The target is acylphosphatase from Pyrobaculum aerophilum.

Target sequence: MEMARAHVFIRGKVQGVFFRQSMKEVAMRNGVKGWVRNRSDGKTVEAVLEGPRDAVMKVLEWARIGPPGARVEDIEVQWEEYKGEFKDFKILPTV

Starting nanobody, numbered sequentially along the chain: QVQLVESGGGLVQAGGSLRLSCAASGFIFRIEDMGWYRQAPGKEREFVAAIRWSSGNTYYADSVKGRFTISRDNAKNTVYLQMNSLKPEDTAVYYCAVEALDSRNLREIKFYWGQGTQVTVSS

Every structure and every change in binding described here comes from computer prediction; none of it was measured at the bench.

The first mutant puts a lysine in CDR1 of the binder. Tagged G35K, the binder now is predicted to bind the target far less readily. In the starting design, G35 only just reaches the target's F18, a phenylalanine in a loop. With lysine there, the model no longer settles on a placement it can trust, so no new contact can be read from it. A likely reason is that a long, charged side chain suits neither the small space a glycine leaves nor an aromatic neighbor. The starting design remains the running best.

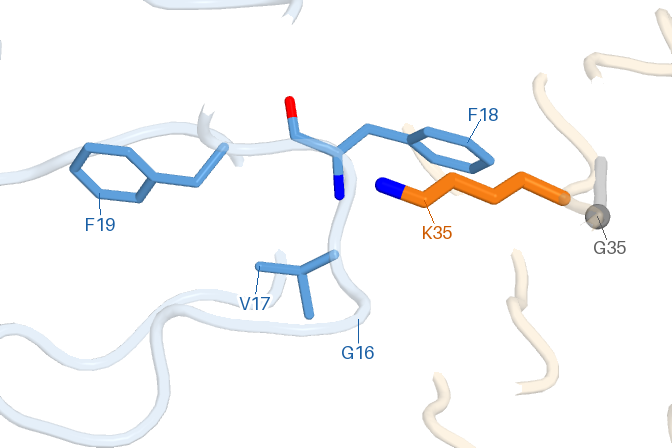
G35K laid onto the earlier design's pose, with the old side chain in gray, the new one in orange and the target's G16, V17, F18 and F19 in blue. Throughout, dashed lines are the polar contacts of just the one model drawn; the text counts only contacts that most of the models share.

The same position is then given a proline. Carrying G35P, the binder is expected to attach to the target less firmly. Proline has no charge to bring near F18, yet the model again fails to commit to a pose. Perhaps the trouble is the loss of glycine itself: proline is both larger and much more rigid, which could disturb CDR1. G35 stays.

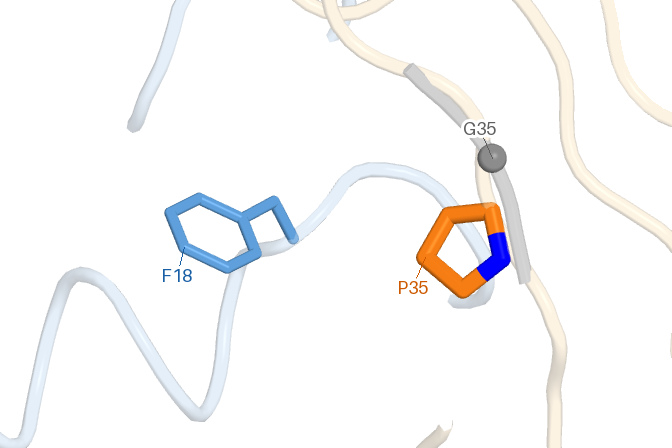
Close-up of G35P, with the target's F18.

Next come two substitutions in CDR3, E99I+F111L. After them, the binder likely binds much more loosely, by the model's estimate. In the running best, the binder's E99 lies against the target's F18 and forms a salt bridge with the target's R20, while the binder's F111 rests on F18 and Q21. Neither replacement gets a reliable placement. Isoleucine cannot pair with a positively charged arginine, and leucine gives up an aromatic ring, so either change could hurt; the pair doesn't show which matters more. Both original residues are kept.

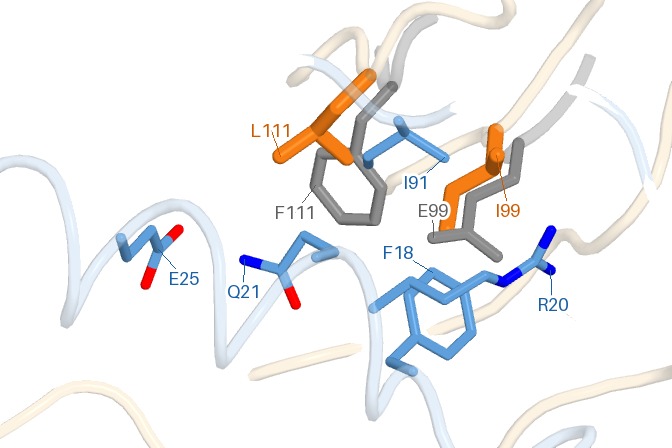
Close-up of E99I+F111L, with the target's F18, R20, Q21, E25 and I91.

A50H moves to CDR2. The modeled complex suggests that A50H, versus the running best, greatly loosens binding to the target. A50 is a small, nonpolar residue that sits against the target's F18. Histidine is bulkier and more polar, and the model can't place it with confidence. The plausible reading is that the binder needs something compact here to make room for that phenylalanine. The alanine stays.

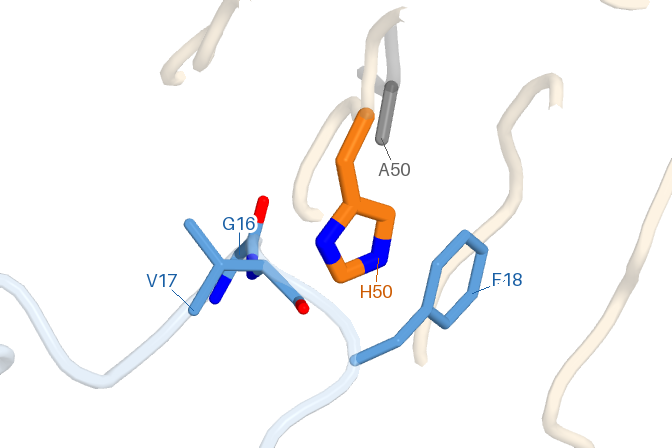
Close-up of A50H, with the target's G16, V17 and F18.

At E108, in CDR3, glutamate gives way to tyrosine. Tagged E108Y, the binder now is predicted to bind the target about as before. E108 starts out against the target's K90, with a salt bridge to it. Tyrosine loses that charge pairing but still covers K90 and reaches the target's L92 as well. Elsewhere, the binder's R45 picks up a salt bridge with the target's E25. The added contacts may roughly repay the lost one. With nothing gained overall, E108 stays in the running best.

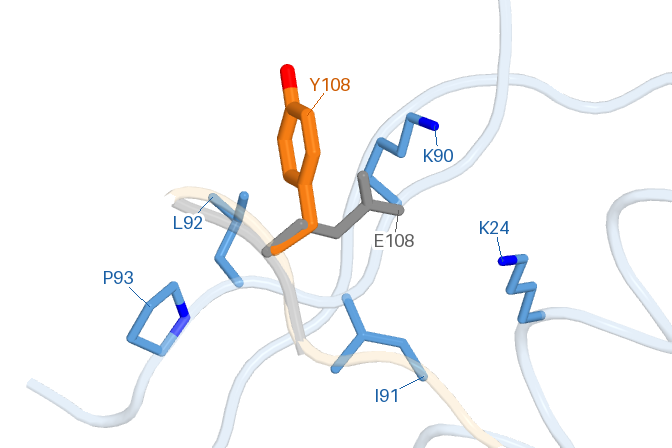
Close-up of E108Y, with the target's K24, K90, I91, L92 and P93.

R52N returns to CDR2. Carrying R52N, the binder is predicted to attach to the target more firmly. That is surprising on the contacts alone: R52 has a hydrogen bond to the target's Q15, and the shorter asparagine holds no lasting contact with the target at all. Nothing in the modeled interface accounts for the gain. N52 is carried forward, and this is the new running best.

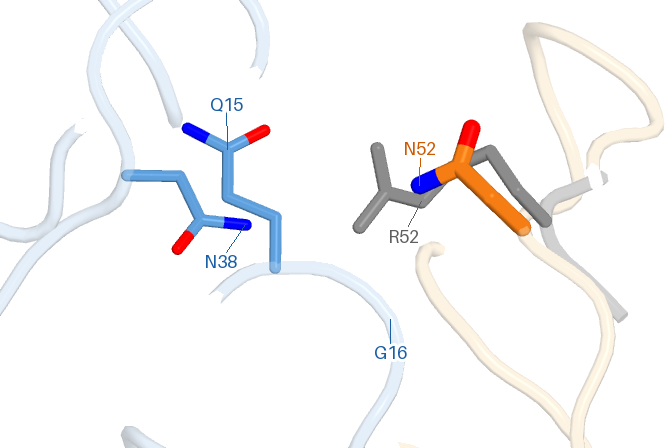
Close-up of R52N, with the target's Q15, G16 and N38.

S55G follows, also in CDR2. After S55G, the binder likely binds more loosely, according to the prediction. Neither the serine nor the glycine makes a steady contact with the target, so any effect has to be indirect. The binder's I109 gains contact with the target's L92, but the binder's F47 loses its contact with F18. Glycine's extra flexibility might unsettle the loop, though the contacts alone don't prove it. S55 is retained.

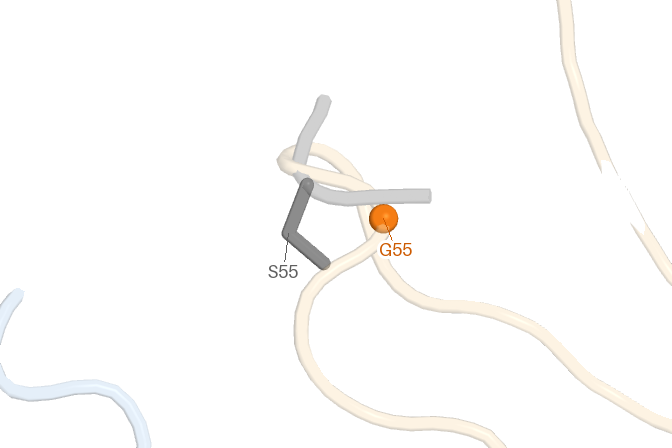
Close-up of S55G, where no target residue is close enough to be drawn.

The next mutant makes three substitutions, N52R+N57K in CDR2 and K110T in CDR3. The modeled complex suggests that N52R+N57K+K110T, versus the running best, tightens binding to the target. R52 is back, and so is its hydrogen bond to the target's Q15. Neither K57 nor T110 touches the target steadily. The binder's Y59 now also rests on Q15, and R45 forms a salt bridge with the target's E25. It would be tempting to credit the arginine, but replacing it looked favorable earlier, so the source of the gain stays open. All three substitutions are carried forward, leaving position 52 as it was at the start.

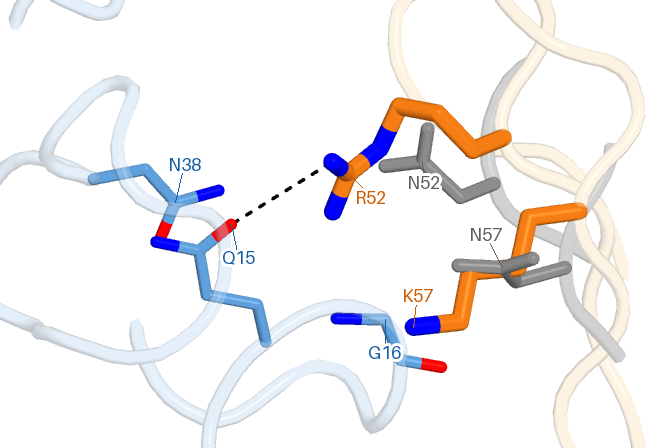
Close-up of N52R and N57K, with the target's Q15, G16 and N38.

Now three aromatic residues arrive together: E32Y+G35F in CDR1 and Y59F in CDR2. Tagged E32Y+G35F+Y59F, the binder now is predicted to bind the target far less readily. In the running best, E32 forms a salt bridge with the target's R20 and a hydrogen bond to its T94, G35 brushes F18, and Y59 lies on Q15 and G16. None of the new side chains is placed reliably. Tyrosine can't replace the negative charge facing R20, which is one likely cost, but the three effects can't be separated. None is kept.

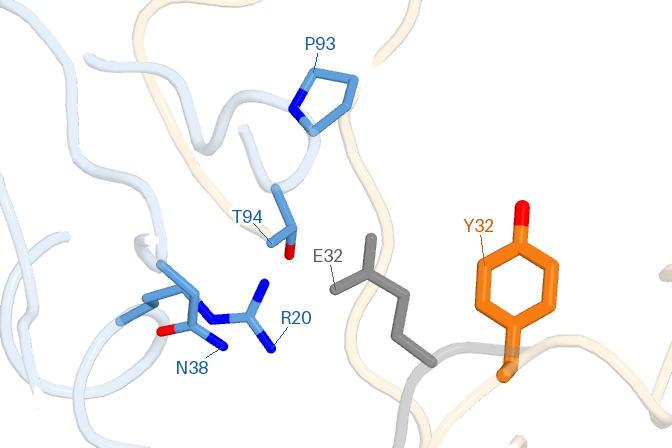
E32Y laid onto the earlier design's pose, with the target's R20, N38, P93 and T94.

R107L+I109L changes two residues in CDR3. Carrying R107L+I109L, the binder is expected to attach to the target much less firmly. L109 keeps the backbone-to-backbone hydrogen bond with the target's I91 and the contacts with I91 and P93, and even adds L92. L107, like the arginine before it, has only a glancing touch. Meanwhile, the binder's E108 loses a salt bridge with the target's K24, and the binder's R52 ends up near R20, another positive charge. Those electrostatic changes may explain the drop better than any lost greasy contact. R107 and I109 stay.

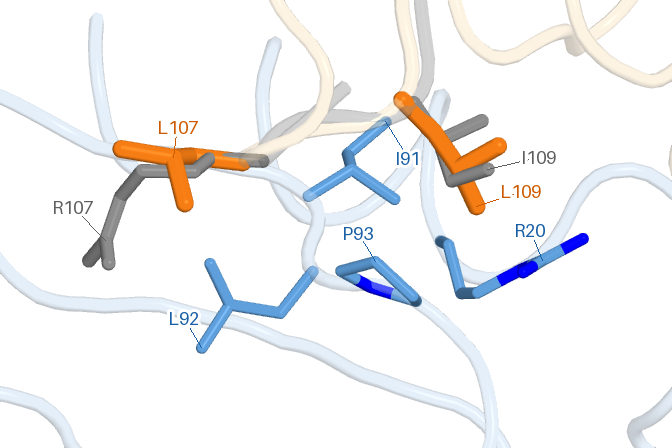
Close-up of R107L+I109L, with the target's R20, I91, L92 and P93.

F29S+L101A trims one side chain in CDR1 and one in CDR3. After F29S+L101A, the binder likely binds tighter, as the model sees it. F29 has no steady contact with the target, and L101 only grazes its P93, so little is given up directly. The binder's E32 gains a hydrogen bond to the backbone of the target's T94, while E108 loses its salt bridge with K24. The new hydrogen bond may outweigh the lost pairing, but which substitution brings the benefit is unknown. Both are carried forward in the new running best.

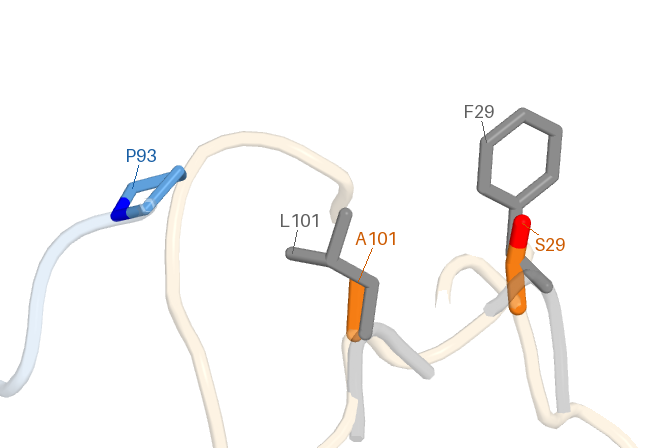
Close-up of F29S+L101A, with the target's P93.

Another triple mutant, G35A+A50Y+I109D, touches CDR1, CDR2 and CDR3 at once. The modeled complex suggests that G35A+A50Y+I109D, versus the running best, greatly loosens binding to the target. G35 and A50 both lie near the target's F18, while I109 pairs with I91 through its backbone and covers I91 and P93. The model has no dependable position for any of the three replacements. An aspartate facing those nonpolar residues is a likely problem, and so is a bulky tyrosine in place of A50, but the mutant can't divide the blame. All three are dropped.

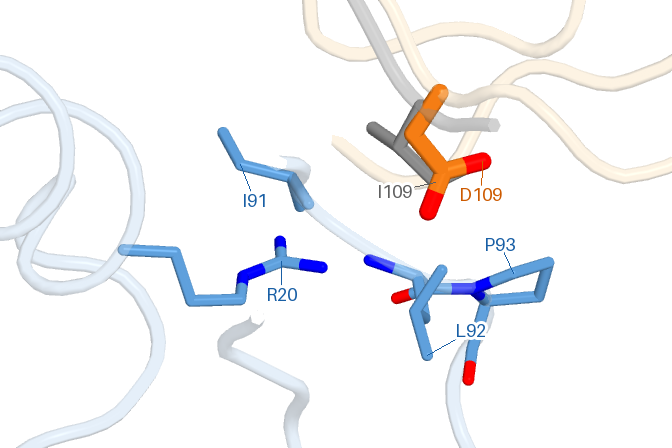
I109D laid onto the earlier design's pose, with the target's R20, I91, L92 and P93.

F111D changes that CDR3 phenylalanine by itself. Tagged F111D, the binder now is predicted to bind the target far less readily. F111 rests on the target's F18 and Q21; aspartate keeps Q21 and loses F18. A small, charged side chain is a poor stand-in for an aromatic ring beside another aromatic ring, which plausibly explains the large drop. F111 remains.

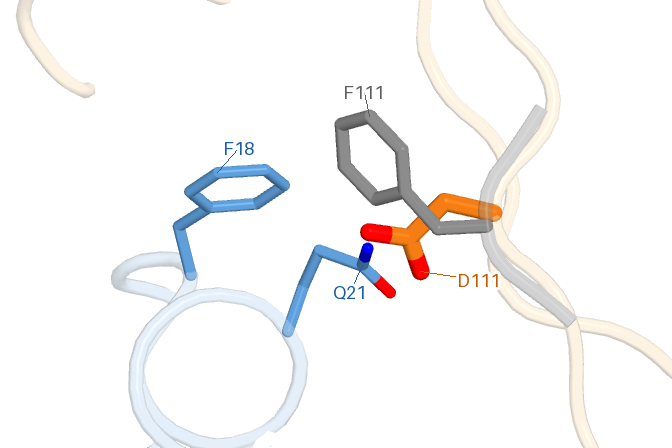
Close-up of F111D, with the target's F18 and Q21.

A50M+I109V pairs a larger nonpolar residue in CDR2 with a slightly smaller one in CDR3. Carrying A50M+I109V, the binder is predicted to attach to the target much less firmly. On paper, the local contacts look healthy: M50 still meets F18 and adds the target's G16, and V109 keeps every contact I109 had. However, the binder's E99 no longer rests on F18. The longer methionine may be crowding that area, though the valine can't be ruled out. Both original residues are retained.

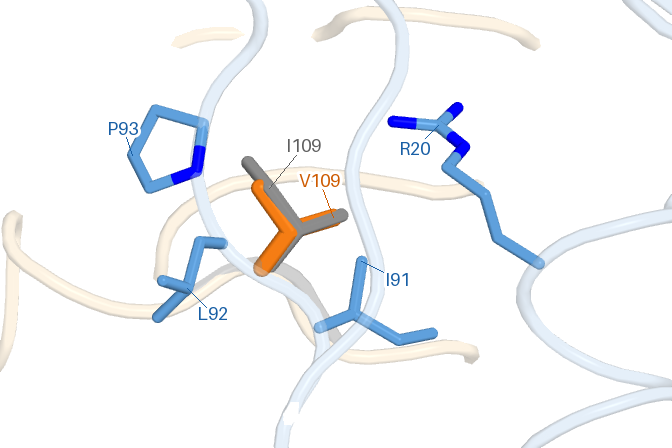
Close-up of I109V, with the target's R20, I91, L92 and P93.

Y59G strips a CDR2 side chain down to hydrogen. After Y59G, the binder likely binds more loosely, the prediction says. Y59 lies across the target's Q15 and G16, whereas the glycine barely reaches G16 and V17. Other binder residues partly compensate: D33 meets F18, F47 meets P68, and E99 hydrogen-bonds to the backbone of Q21. Even so, losing the broad aromatic surface probably costs more than these contacts return. Y59 stays.

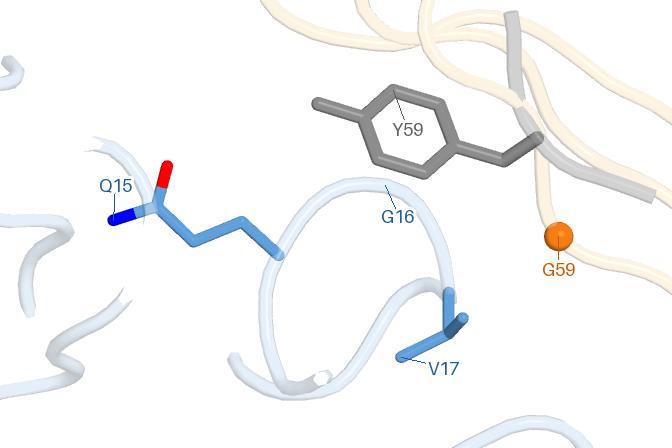
Close-up of Y59G, with the target's Q15, G16 and V17.

A97D+E108S makes two substitutions in CDR3. The modeled complex suggests that A97D+E108S, versus the running best, greatly loosens binding to the target. A97 is another small residue against the target's F18, and E108 lies along K90. Neither new side chain has a pose worth trusting. A charged aspartate beside F18 is the more obvious mismatch, but serine also removes the negative charge near K90, and the two were not tested apart. Neither is kept.

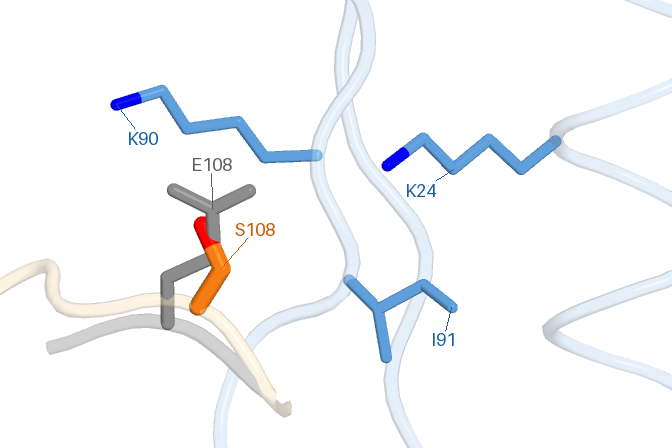
Close-up of E108S, with the target's K24, K90 and I91.

I109L now appears without a partner. Tagged I109L, the binder now is predicted to bind the target less readily. The leucine retains the backbone pairing with I91 and the contacts with I91 and P93, and gains L92, just as it did alongside R107L. Again, the binder's R52 sits near the target's R20, and that repulsion may contribute. More contact isn't automatically better contact. I109 stays.

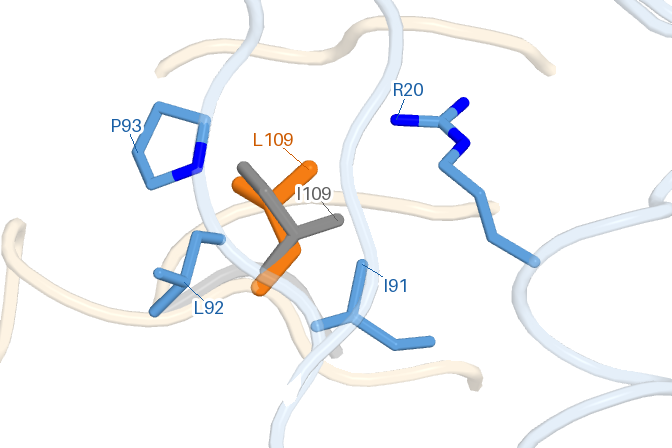
Close-up of I109L, with the target's R20, I91, L92 and P93.

That leaves the mutant carrying F29S+L101A as the overall best. Relative to the starting design, it contains F29S, N57K, L101A and K110T, and its predicted binding is far better.

Final sequence: QVQLVESGGGLVQAGGSLRLSCAASGFISRIEDMGWYRQAPGKEREFVAAIRWSSGKTYYADSVKGRFTISRDNAKNTVYLQMNSLKPEDTAVYYCAVEAADSRNLREITFYWGQGTQVTVSS

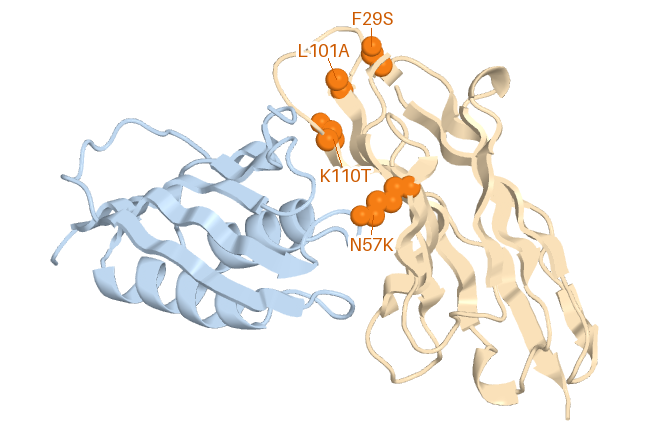
The whole final complex, with the target in pale blue, the binder in pale orange and the side chains that differ from the start shown as orange spheres.

What the predictions favor is a binder built around the target's F18. Y37, F47, A50, A97, E99 and F111 all meet it in the final model. Position 111 favors an aromatic residue: aspartate alone is strongly disfavored, and leucine fares badly in a pair. Position 50 favors a small, nonpolar residue; histidine alone is strongly disfavored, and the larger tyrosine and methionine appear only in losing combinations. Alanine also looks suitable at 97, though its one replacement came with another change. G35 is best left as glycine, with lysine and proline the clearest warnings.

Around that center, the target's R20 calls for negative charge, supplied by E32, D33 and E99. The mutants that remove E32 or E99 do poorly, but always with other substitutions, and D33 was never varied. Y59 offers a useful aromatic surface for Q15 and G16, and losing it altogether is unfavorable. At the target's I91, isoleucine at 109 combines backbone pairing with a nonpolar side chain. Leucine is predicted to be worse there despite similar contacts, while the evidence on valine and aspartate is confounded.

Some positions are more forgiving. E108 tolerates tyrosine, which can still cover K90. Position 52 is unsettled, since asparagine and arginine each appear in a step forward. The substitutions that set the final design apart lie at residues with little or no direct contact, a reminder to look beyond the interface as well. Above all, the predictions favor avoiding bulk where the binder makes room for F18 and charge in place of F111, and they give no support to the assumption that an extra contact must improve predicted binding.